# Fitting an antibody to the metal binding domain of Ada

How can a binder grip a surface where lysines and arginines lie beside cysteines and nonpolar side chains? Burying nonpolar groups is generally favorable, but polar groups stripped of water need new partners. This site on the metal binding domain of Ada, from Bacteroidota, poses that problem for an antibody Fv. All structures and binding effects here are computed, not measured.

Target: MIKHADIGSPSFTTSRKLKQMIDDQWVKYGGNAKLKIYGTLQCASGKRMKAMNRVFFSSEQEAVAHGFRPCGHCMRDAYLKWKTRKEIIPKP

Starting design: VH: DVQLVESGGGLVQPGGSRKLSCAASGFTFSSYEMHWVRQAPEMGLEWVAYITGSEGKAYYGDTVKGRFTISRDNPKNTLFLQMTSLRSEDTAMYYCARLGKEGGYGAYAFDYWGQGTSVTVSS VL: NIMLTQSPSSLAVSAGERVTMSCKSTQSSLDMWTEKPVLAWYQQKPGQSPKLLIYWASTRASGVPDRFTGSGSGTDFTLTINSVQPEDLAVYYCHQRDADITFGGGTKLEIK

Predicted starting complex, target first:
């Protein structure tokens, strides 16, 4: 999990660094760390999400491992699977 | 001007079928998620189904899943609801509603509604 | 599933009075983008389709008079009409659009 704030302060340099990480496929998902919701980069790149709450993941598995749930709007199929999985996940 | 006009309602017998239409105009129809919402006589609102804009992915409320099919014809700016195995509890006014967008992707409310089309399931 | 409970189910007031009505949800839901509640309010006048009044709990939709005010957070939300007008006769519904799409049972407002 990569915090947006750990890439740098708001600047042209930070924006270029983030774009390079996306182009190199190091980052495939974004999330809101306050809400514990992850989604596609289109969803997570919304104009109003605060940078201090914005985080990035290389995979869905990474987001889930950090306790994030899928966005019910932009990742509805993954959300529905997540919702029902709580009832059917085998006990250790 | 955004306009949504439902049609295809009427009287139908239990177990019967009915296809509703919603003609959309005044906006880029294919870019909007579209919903059906119903209201039984003297009752509240119940969400029925929605379909995404470009991918055409459909989702249903538990009370209609397996019986109703939502679809869209983007070139013709038309939303559909195919209803089958109709029951008396499906009697309602059926509204077509657009999920609004504000400056980007996000959960928004139904910003435009049609006038509704009435479906009555009675023997 | 998320449930929305509205209260009161009905009320009657005189024109010019201040009215408040409540919507309570079983679960808090926030827009990932704005971090605002995904709660909306609709007005349905007799014989008409619903009309959007408020979204994100407190943002007035275009063309809605400023006498309509939405407030609240978490699971508790309020719609206030500061000076009720005769044309405000309607049923008011709250609505939550997240993965669960639910409406409250409605509050019927009558004008004496």
């Amino acid at each position: 999990m990569i915090k947006h704030a750990d890439i740098g302060s708001p600047s042209f340099t930070t924006s270029r660094k983030l774009k390079q990480m996306i182009d190199d496929q190091w980052v495939k998902y974004g999330g809101n760390a306050k809400l514990k919701i992850y989604g596609t980069l289109q969803c997570a790149s919304g104009k109003r999400m605060k940078a201090m709450n914005r985080v990035f993941f290389s995979s869905e598995q990474e987001a889930v491992a950090h306790g994030f749930r899928p966005c019910g709007h932009c990742m509805r199929d993954a959300y529905l699977k997540w919702k029902t999985r709580k009832e059917i996940i085998p006990k250790p | 001007d955004v306009q949504l006009v439902e049609s295809g309602g009427g009287l139908v017998q239990p177990g019967g079928s009915r296809k509703l239409s919603c003609a959309a105009s005044g906006f880029t129809f294919s870019s909007y998620e579209m919903h059906w919402v119903r209201q039984a006589p003297e009752m509240g609102l119940e969400w029925v189904a929605y379909i995404t804009g470009s991918e055409g992915k459909a989702y249903y409320g538990d009370t209609v899943k397996g019986r109703f099919t939502i679809s869209r014809d983007n070139p013709k700016n038309t939303l559909f609801l195919q209803m089958t195995s109709l029951r008396s509890e499906d009697t309602a006014m059926y509204y077509c509603a657009r999920l609004g967008k504000e400056g980007g992707y996000g959960a928004y409310a139904f910003d435009y509604w049609g006038q509704g089309t009435s479906v009555t399931v009675s023997s | 599933n998320i449930m929305l409970t509205q209260s009161p189910s009905s009320l009657a007031v005189s024109a010019g009075e201040r009215v408040t009505m409540s919507c309570k949800s079983t679960q808090s839901s926030l827009d990932m983008w704005t971090e605002k509640p995904v709660l909306a309010w609709y007005q349905q006048k007799p014989g008409q389709s619903p009309k959007l009044l408020i979204y994100w709990a407190s943002t007035r939709a275009s063309g809605v008079p400023d006498r309509f005010t939405g407030s609240g957070s978490g699971t508790d939300f309020t719609l206030t009409i500061n000076s009720v007008q005769p044309e405000d006769l309607a049923v008011y519904y709250c609505h939550q659009r997240d993965a669960d799409i639910t409406f409250g049972g409605g509050t019927k407002l009558e004008i004496k």

HC and LC mark the binder's heavy and light chains; unprefixed residues belong to the target. Numbering is sequential along each chain. Each round modifies the reference, the best design so far.

## The polar contacts

Round 1. HC Y59 lies against R76, D77 and L80, hydrogen-bonding to D77. LC E35 hydrogen-bonds to N32 and N53 and forms a salt bridge with K34. Verdict on HC Y59->N / LC E35->S?

Prediction: Strongly detrimental. No reliable binding arrangement emerges. Both shorter side chains may fall short of their partners.

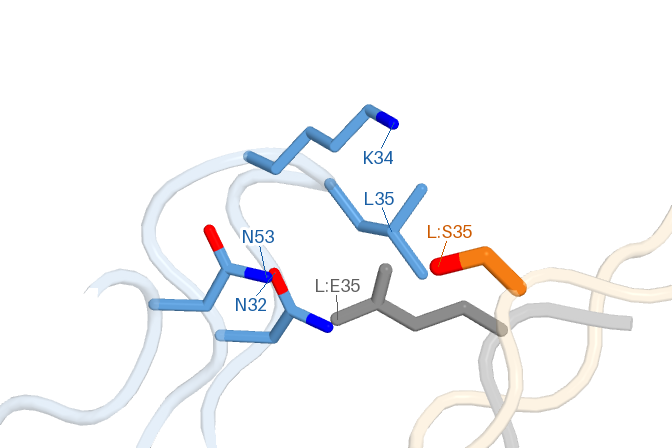
LC E35->S near N32, K34 and N53, with the old side chain gray, the new orange and target residues blue. The close-ups each come from a single predicted structure, whose polar contacts are dashed; some don't hold up in repeat predictions, and the text doesn't count them.

Round 2. HC G106 has no steady contact, LC E35 engages N32, K34 and N53, and LC D100 pairs with K83. Could HC G106->N / LC E35->G / LC D100->T tighten the hold?

Prediction: No, a far looser hold. The binder's placement becomes uncertain, possibly because acids facing target lysines are removed.

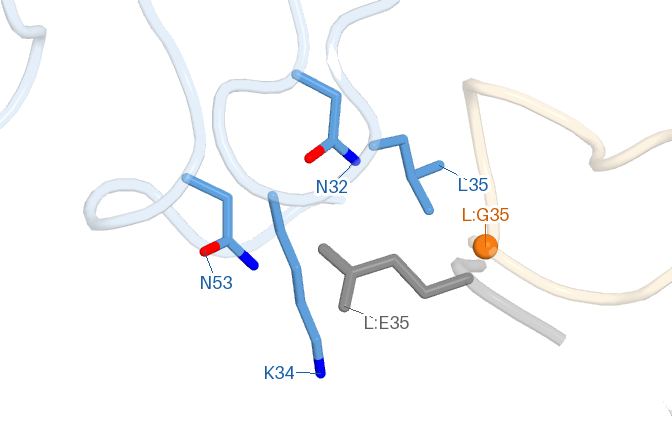
LC E35->G beside N32, K34 and N53.

Round 3. LC D98, in CDR-L3, forms a salt bridge with R69. Gain, loss or no change from LC D98->E?

Prediction: Gain, and this becomes the reference. Glutamate keeps the bridge, hydrogen-bonds to the G72 backbone and bonds backbone to backbone with H73. Its extra methylene probably supplies useful reach. HC E33 also gains a hydrogen bond to H73.

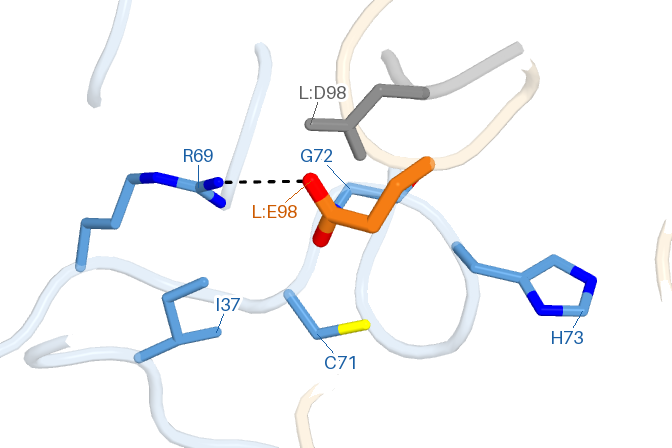
LC D98->E with R69, G72 and H73.

Round 4. LC T34 grazes K47, while LC E98 engages R69, G72 and H73. Can I order LC T34->S / LC E98->L without risking binding?

Prediction: No, binding likely drops sharply. No dependable complex results. Leucine cannot pair with R69, a plausible cause, though neither substitution is isolated.

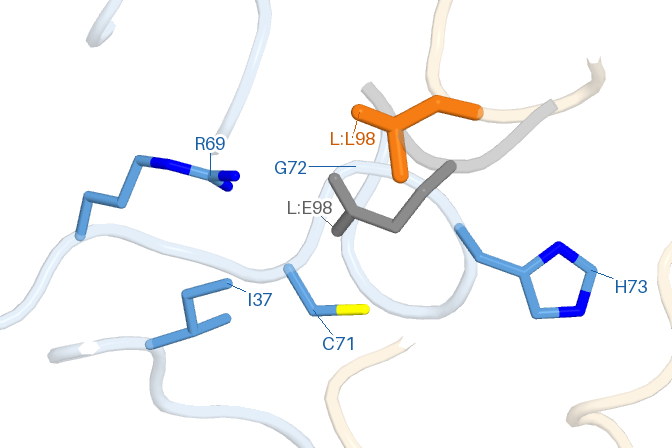
LC E98->L with R69, G72 and H73.

Round 5. HC E102 rests against K47, and LC E35 hydrogen-bonds to N32 and N53. Verdict on HC E102->T / LC E35->H?

Prediction: Detrimental. Threonine makes no steady contact, and histidine keeps only the N32 bond. Its ring may span the asparagines less well than a carboxylate.

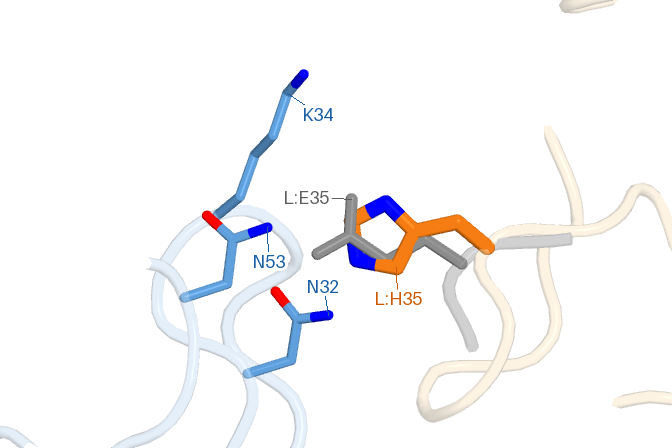
LC E35->H near N32, K34 and N53.

## The heavy-chain loops

Round 6. HC Y59, in CDR-H2, meets the helix bearing R76, D77 and L80. Could HC Y59->W tighten the hold?

Prediction: No, the hold stays similar. Tryptophan touches R76 and hydrogen-bonds to D77 but leaves L80, while HC Y50 gains packing against R76. Either hydrogen-bonding aromatic seems adequate; the reference keeps tyrosine.

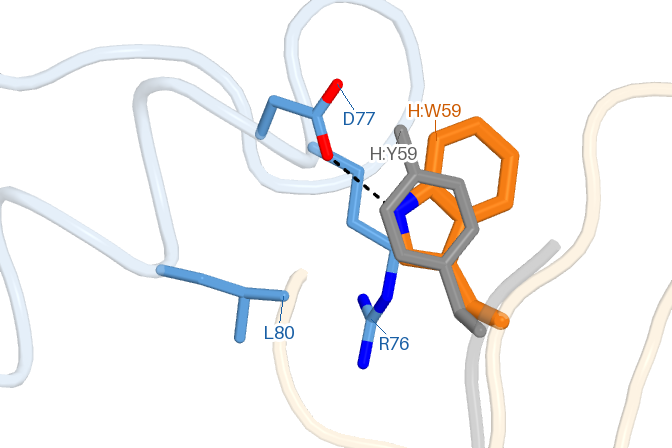
HC Y59->W with R76, D77 and L80.

Round 7. HC L99, in CDR-H3, only brushes H73. Gain, loss or no change from HC L99->D?

Prediction: Essentially no change. Aspartate finds no lasting partner, suggesting this position contributes little. Leucine stays.

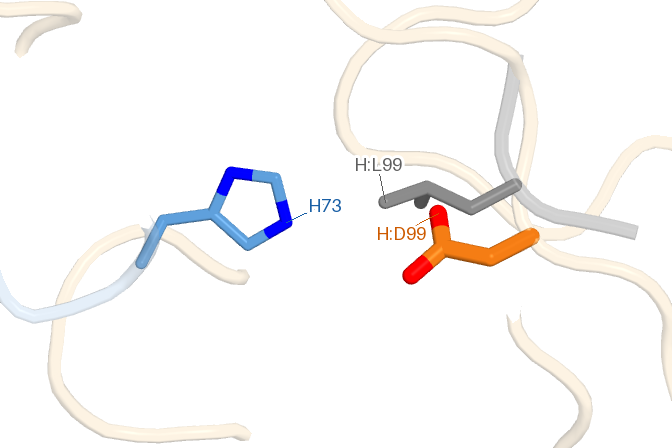
HC L99->D near H73.

Round 8. HC E102, in the same loop, touches K47. Can I order HC E102->Y without losing binding?

Prediction: Yes, binding should hold steady. Tyrosine reaches C43 as well as K47, but HC E33 loses its H73 bond, perhaps cancelling any benefit. The reference stands.

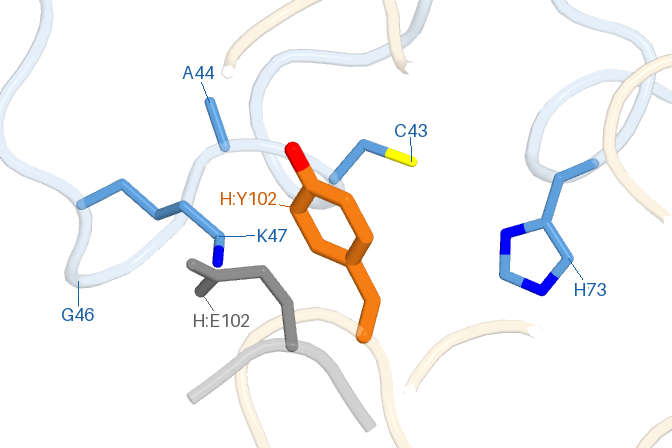
HC E102->Y near C43, K47 and H73.

## CDR-L1 and its neighbors

Round 9. LC M32 nestles against G31, I37, Y38, G39 and C71, and LC W33 against G30, C43, A44 and K47. LC A99 touches Y79 and bonds through its backbone to R76. Verdict on LC M32->F / LC W33->V / LC A99->V?

Prediction: Beneficial, and all three carry forward. Phenylalanine keeps methionine's backbone bond to N32 and most of its packing, adding N32, C43, A44, M49 and C74. LC V33 meets C43, R48 and M49, LC V99 preserves alanine's contacts, and HC E102 and HC Y105 engage R48. The ring may fill this largely nonpolar patch better, but credit cannot be divided here.

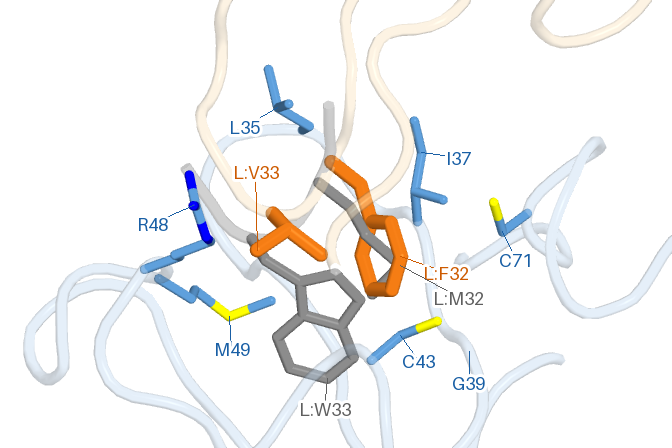
LC M32->F / LC W33->V among I37, C43, R48, M49 and C71.

Round 10. LC V33 contacts C43, R48 and M49, while LC W56, in CDR-L2, skims R48. Could LC V33->L / LC W56->Q tighten the hold?

Prediction: No, a looser hold. Leucine retains C43 and M49, but both substituted positions and HC Y105 lose R48. Uncovering that arginine may explain the decline.

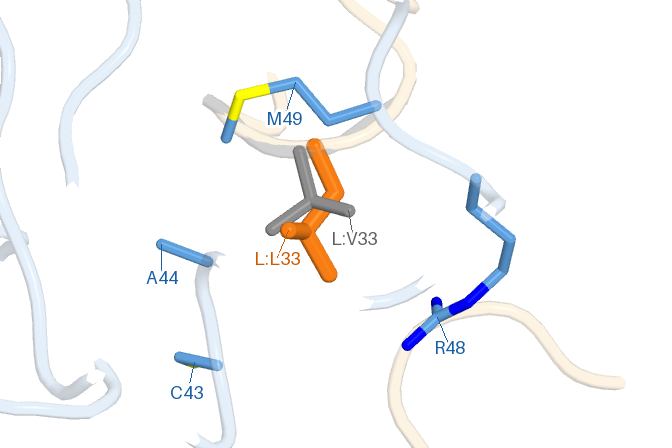
LC V33->L with C43, R48 and M49.

Round 11. LC V33 sits against C43, R48 and M49; LC R97 touches H73, near the like-charged R76. Gain, loss or no change from LC V33->F / LC R97->P?

Prediction: A large loss. The binder cannot be placed reliably. Phenylalanine might crowd the site, or proline might distort CDR-L3.

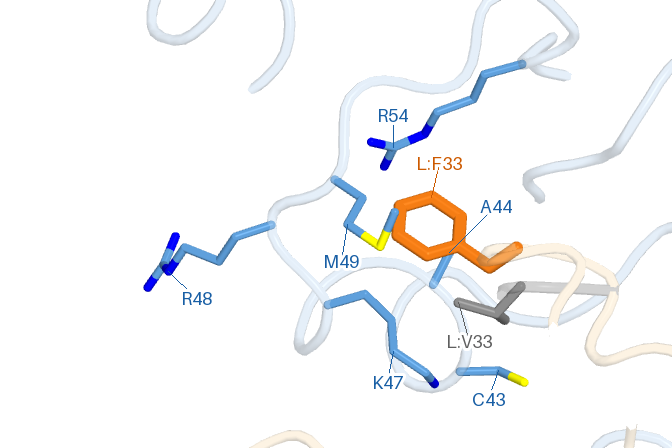
LC V33->F near C43, R48 and M49.

Round 12. LC L30 touches L35, LC F32 covers the patch around I37, and LC V33 meets C43, R48 and M49. Can I order LC L30->N / LC F32->M / LC V33->G without losing binding?

Prediction: Yes, binding should stay similar. Asparagine keeps L35, methionine loses C71 and C74, and glycine merely grazes R48 and M49. New hydrogen bonds from HC Y105 to the Q42 and C43 backbones may compensate. The reference is unchanged.

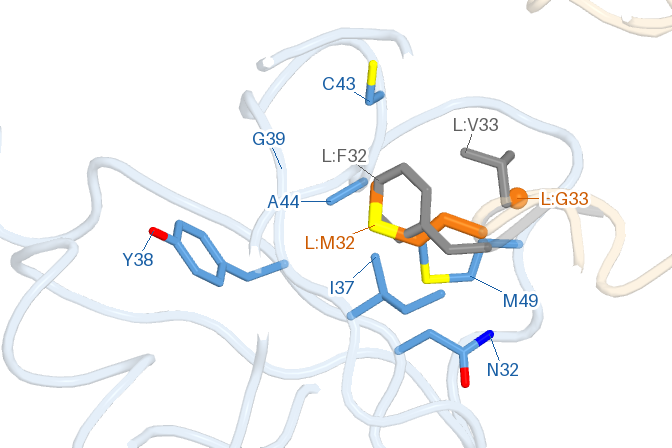
LC F32->M / LC V33->G near I37, C43 and M49.

## Around H73 and the cysteines

Round 13. HC G106 lacks a steady partner, and LC L30 leans on L35. Verdict on HC G106->S / LC L30->T?

Prediction: Beneficial, and both enter the reference. Serine lies against H73 and hydrogen-bonds to it, while threonine retains L35. The H73 contact is a plausible cause, though neither substitution is tested alone.

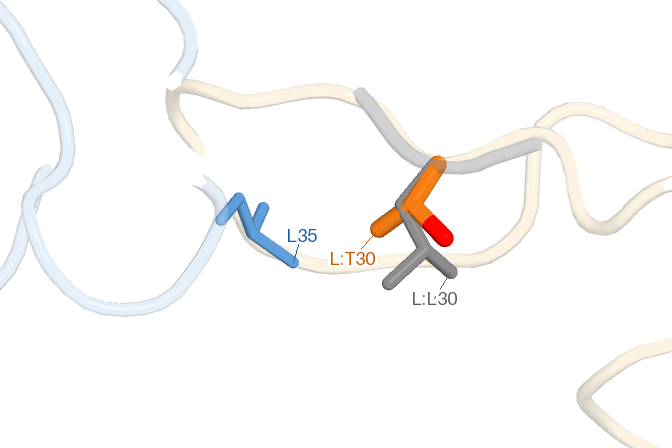
LC L30->T beside L35.

Round 14. LC F32 spans the patch from I37 to C43, C71 and C74. Could LC F32->M alone tighten the hold?

Prediction: No, a looser hold. Methionine keeps the N32 backbone bond but loses those cysteines. The HC S106 bond to H73 also disappears. The broad ring probably fits better, and round 12's possible compensation is absent.

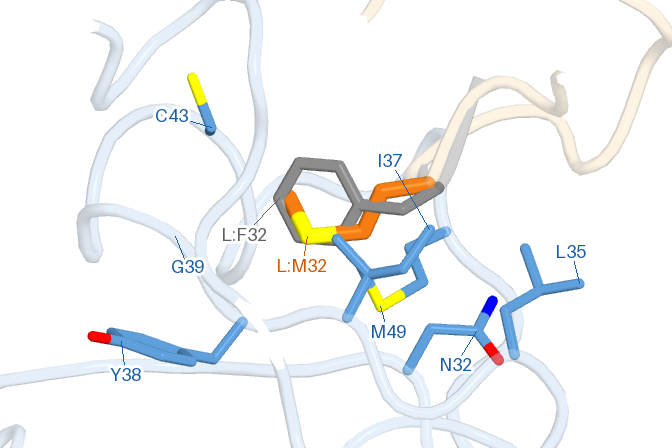
LC F32->M with N32, I37, C43 and M49.

Round 15. LC F32 covers that same patch, and LC E98 engages R69, G72 and R76. Gain, loss or no change from LC F32->L / LC E98->D?

Prediction: A large loss. Leucine gives up Y38, G39, C43 and C74; aspartate keeps R69 and R76 but misses G72. HC S106 again loses its H73 bond. Reduced reach at both positions probably contributes.

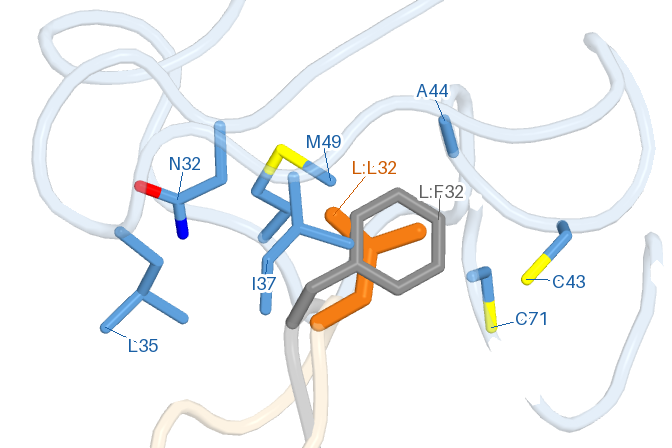
LC F32->L among I37, C43, M49 and C71.

Round 16. HC Y105 rests on R48, and HC S106 touches and hydrogen-bonds to H73. Can I order HC Y105->R / HC S106->V without losing binding?

Prediction: Yes, binding should improve, and both are kept. Arginine still contacts R48 despite their like charges, and valine meets H73 without the hydrogen bond. Nonpolar packing may suit H73, but the contacts do not clearly explain the gain.

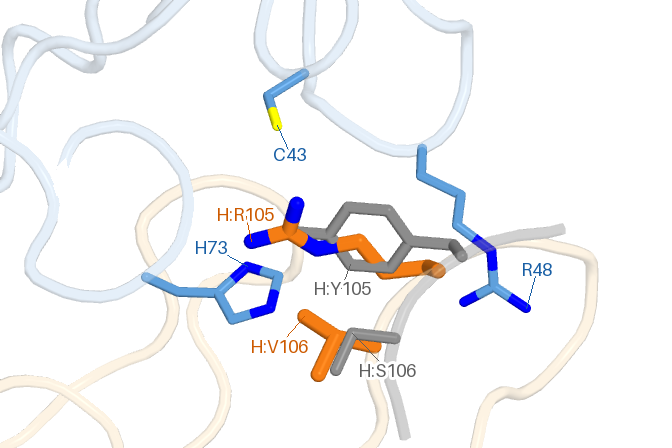
HC Y105->R / HC S106->V near C43, R48 and H73.

## The whole interface

The best design combines rounds 3, 9, 13 and 16, and its predicted binding is far better than the starting design's.

Final design: VH: DVQLVESGGGLVQPGGSRKLSCAASGFTFSSYEMHWVRQAPEMGLEWVAYITGSEGKAYYGDTVKGRFTISRDNPKNTLFLQMTSLRSEDTAMYYCARLGKEGGRVAYAFDYWGQGTSVTVSS VL: NIMLTQSPSSLAVSAGERVTMSCKSTQSSTDFVTEKPVLAWYQQKPGQSPKLLIYWASTRASGVPDRFTGSGSGTDFTLTINSVQPEDLAVYYCHQREVDITFGGGTKLEIK

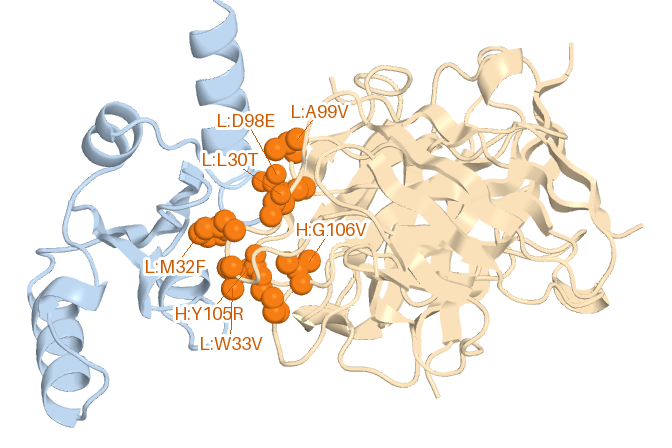
The final complex, with the target pale blue, the binder pale orange and side chains changed from the start as orange spheres.

What does this target want? The predictions most clearly favor an aromatic ring, LC F32, against I37 and the cysteines, and a long acid, LC E98, reaching R69 and G72. On evidence from combined substitutions, they also favor acidic LC E35 beside N32, K34 and N53, compact LC V33 against R48 and M49, and a small side chain such as HC V106 on H73.

Along the target helix, HC position 59 accepts tyrosine or tryptophan, while HC K57 and LC D100 retain salt bridges to D77 and K83. Designs are predicted to fare worse when they remove the light-chain acids, enlarge LC V33 alongside other changes, or shrink LC F32 without compensating contacts.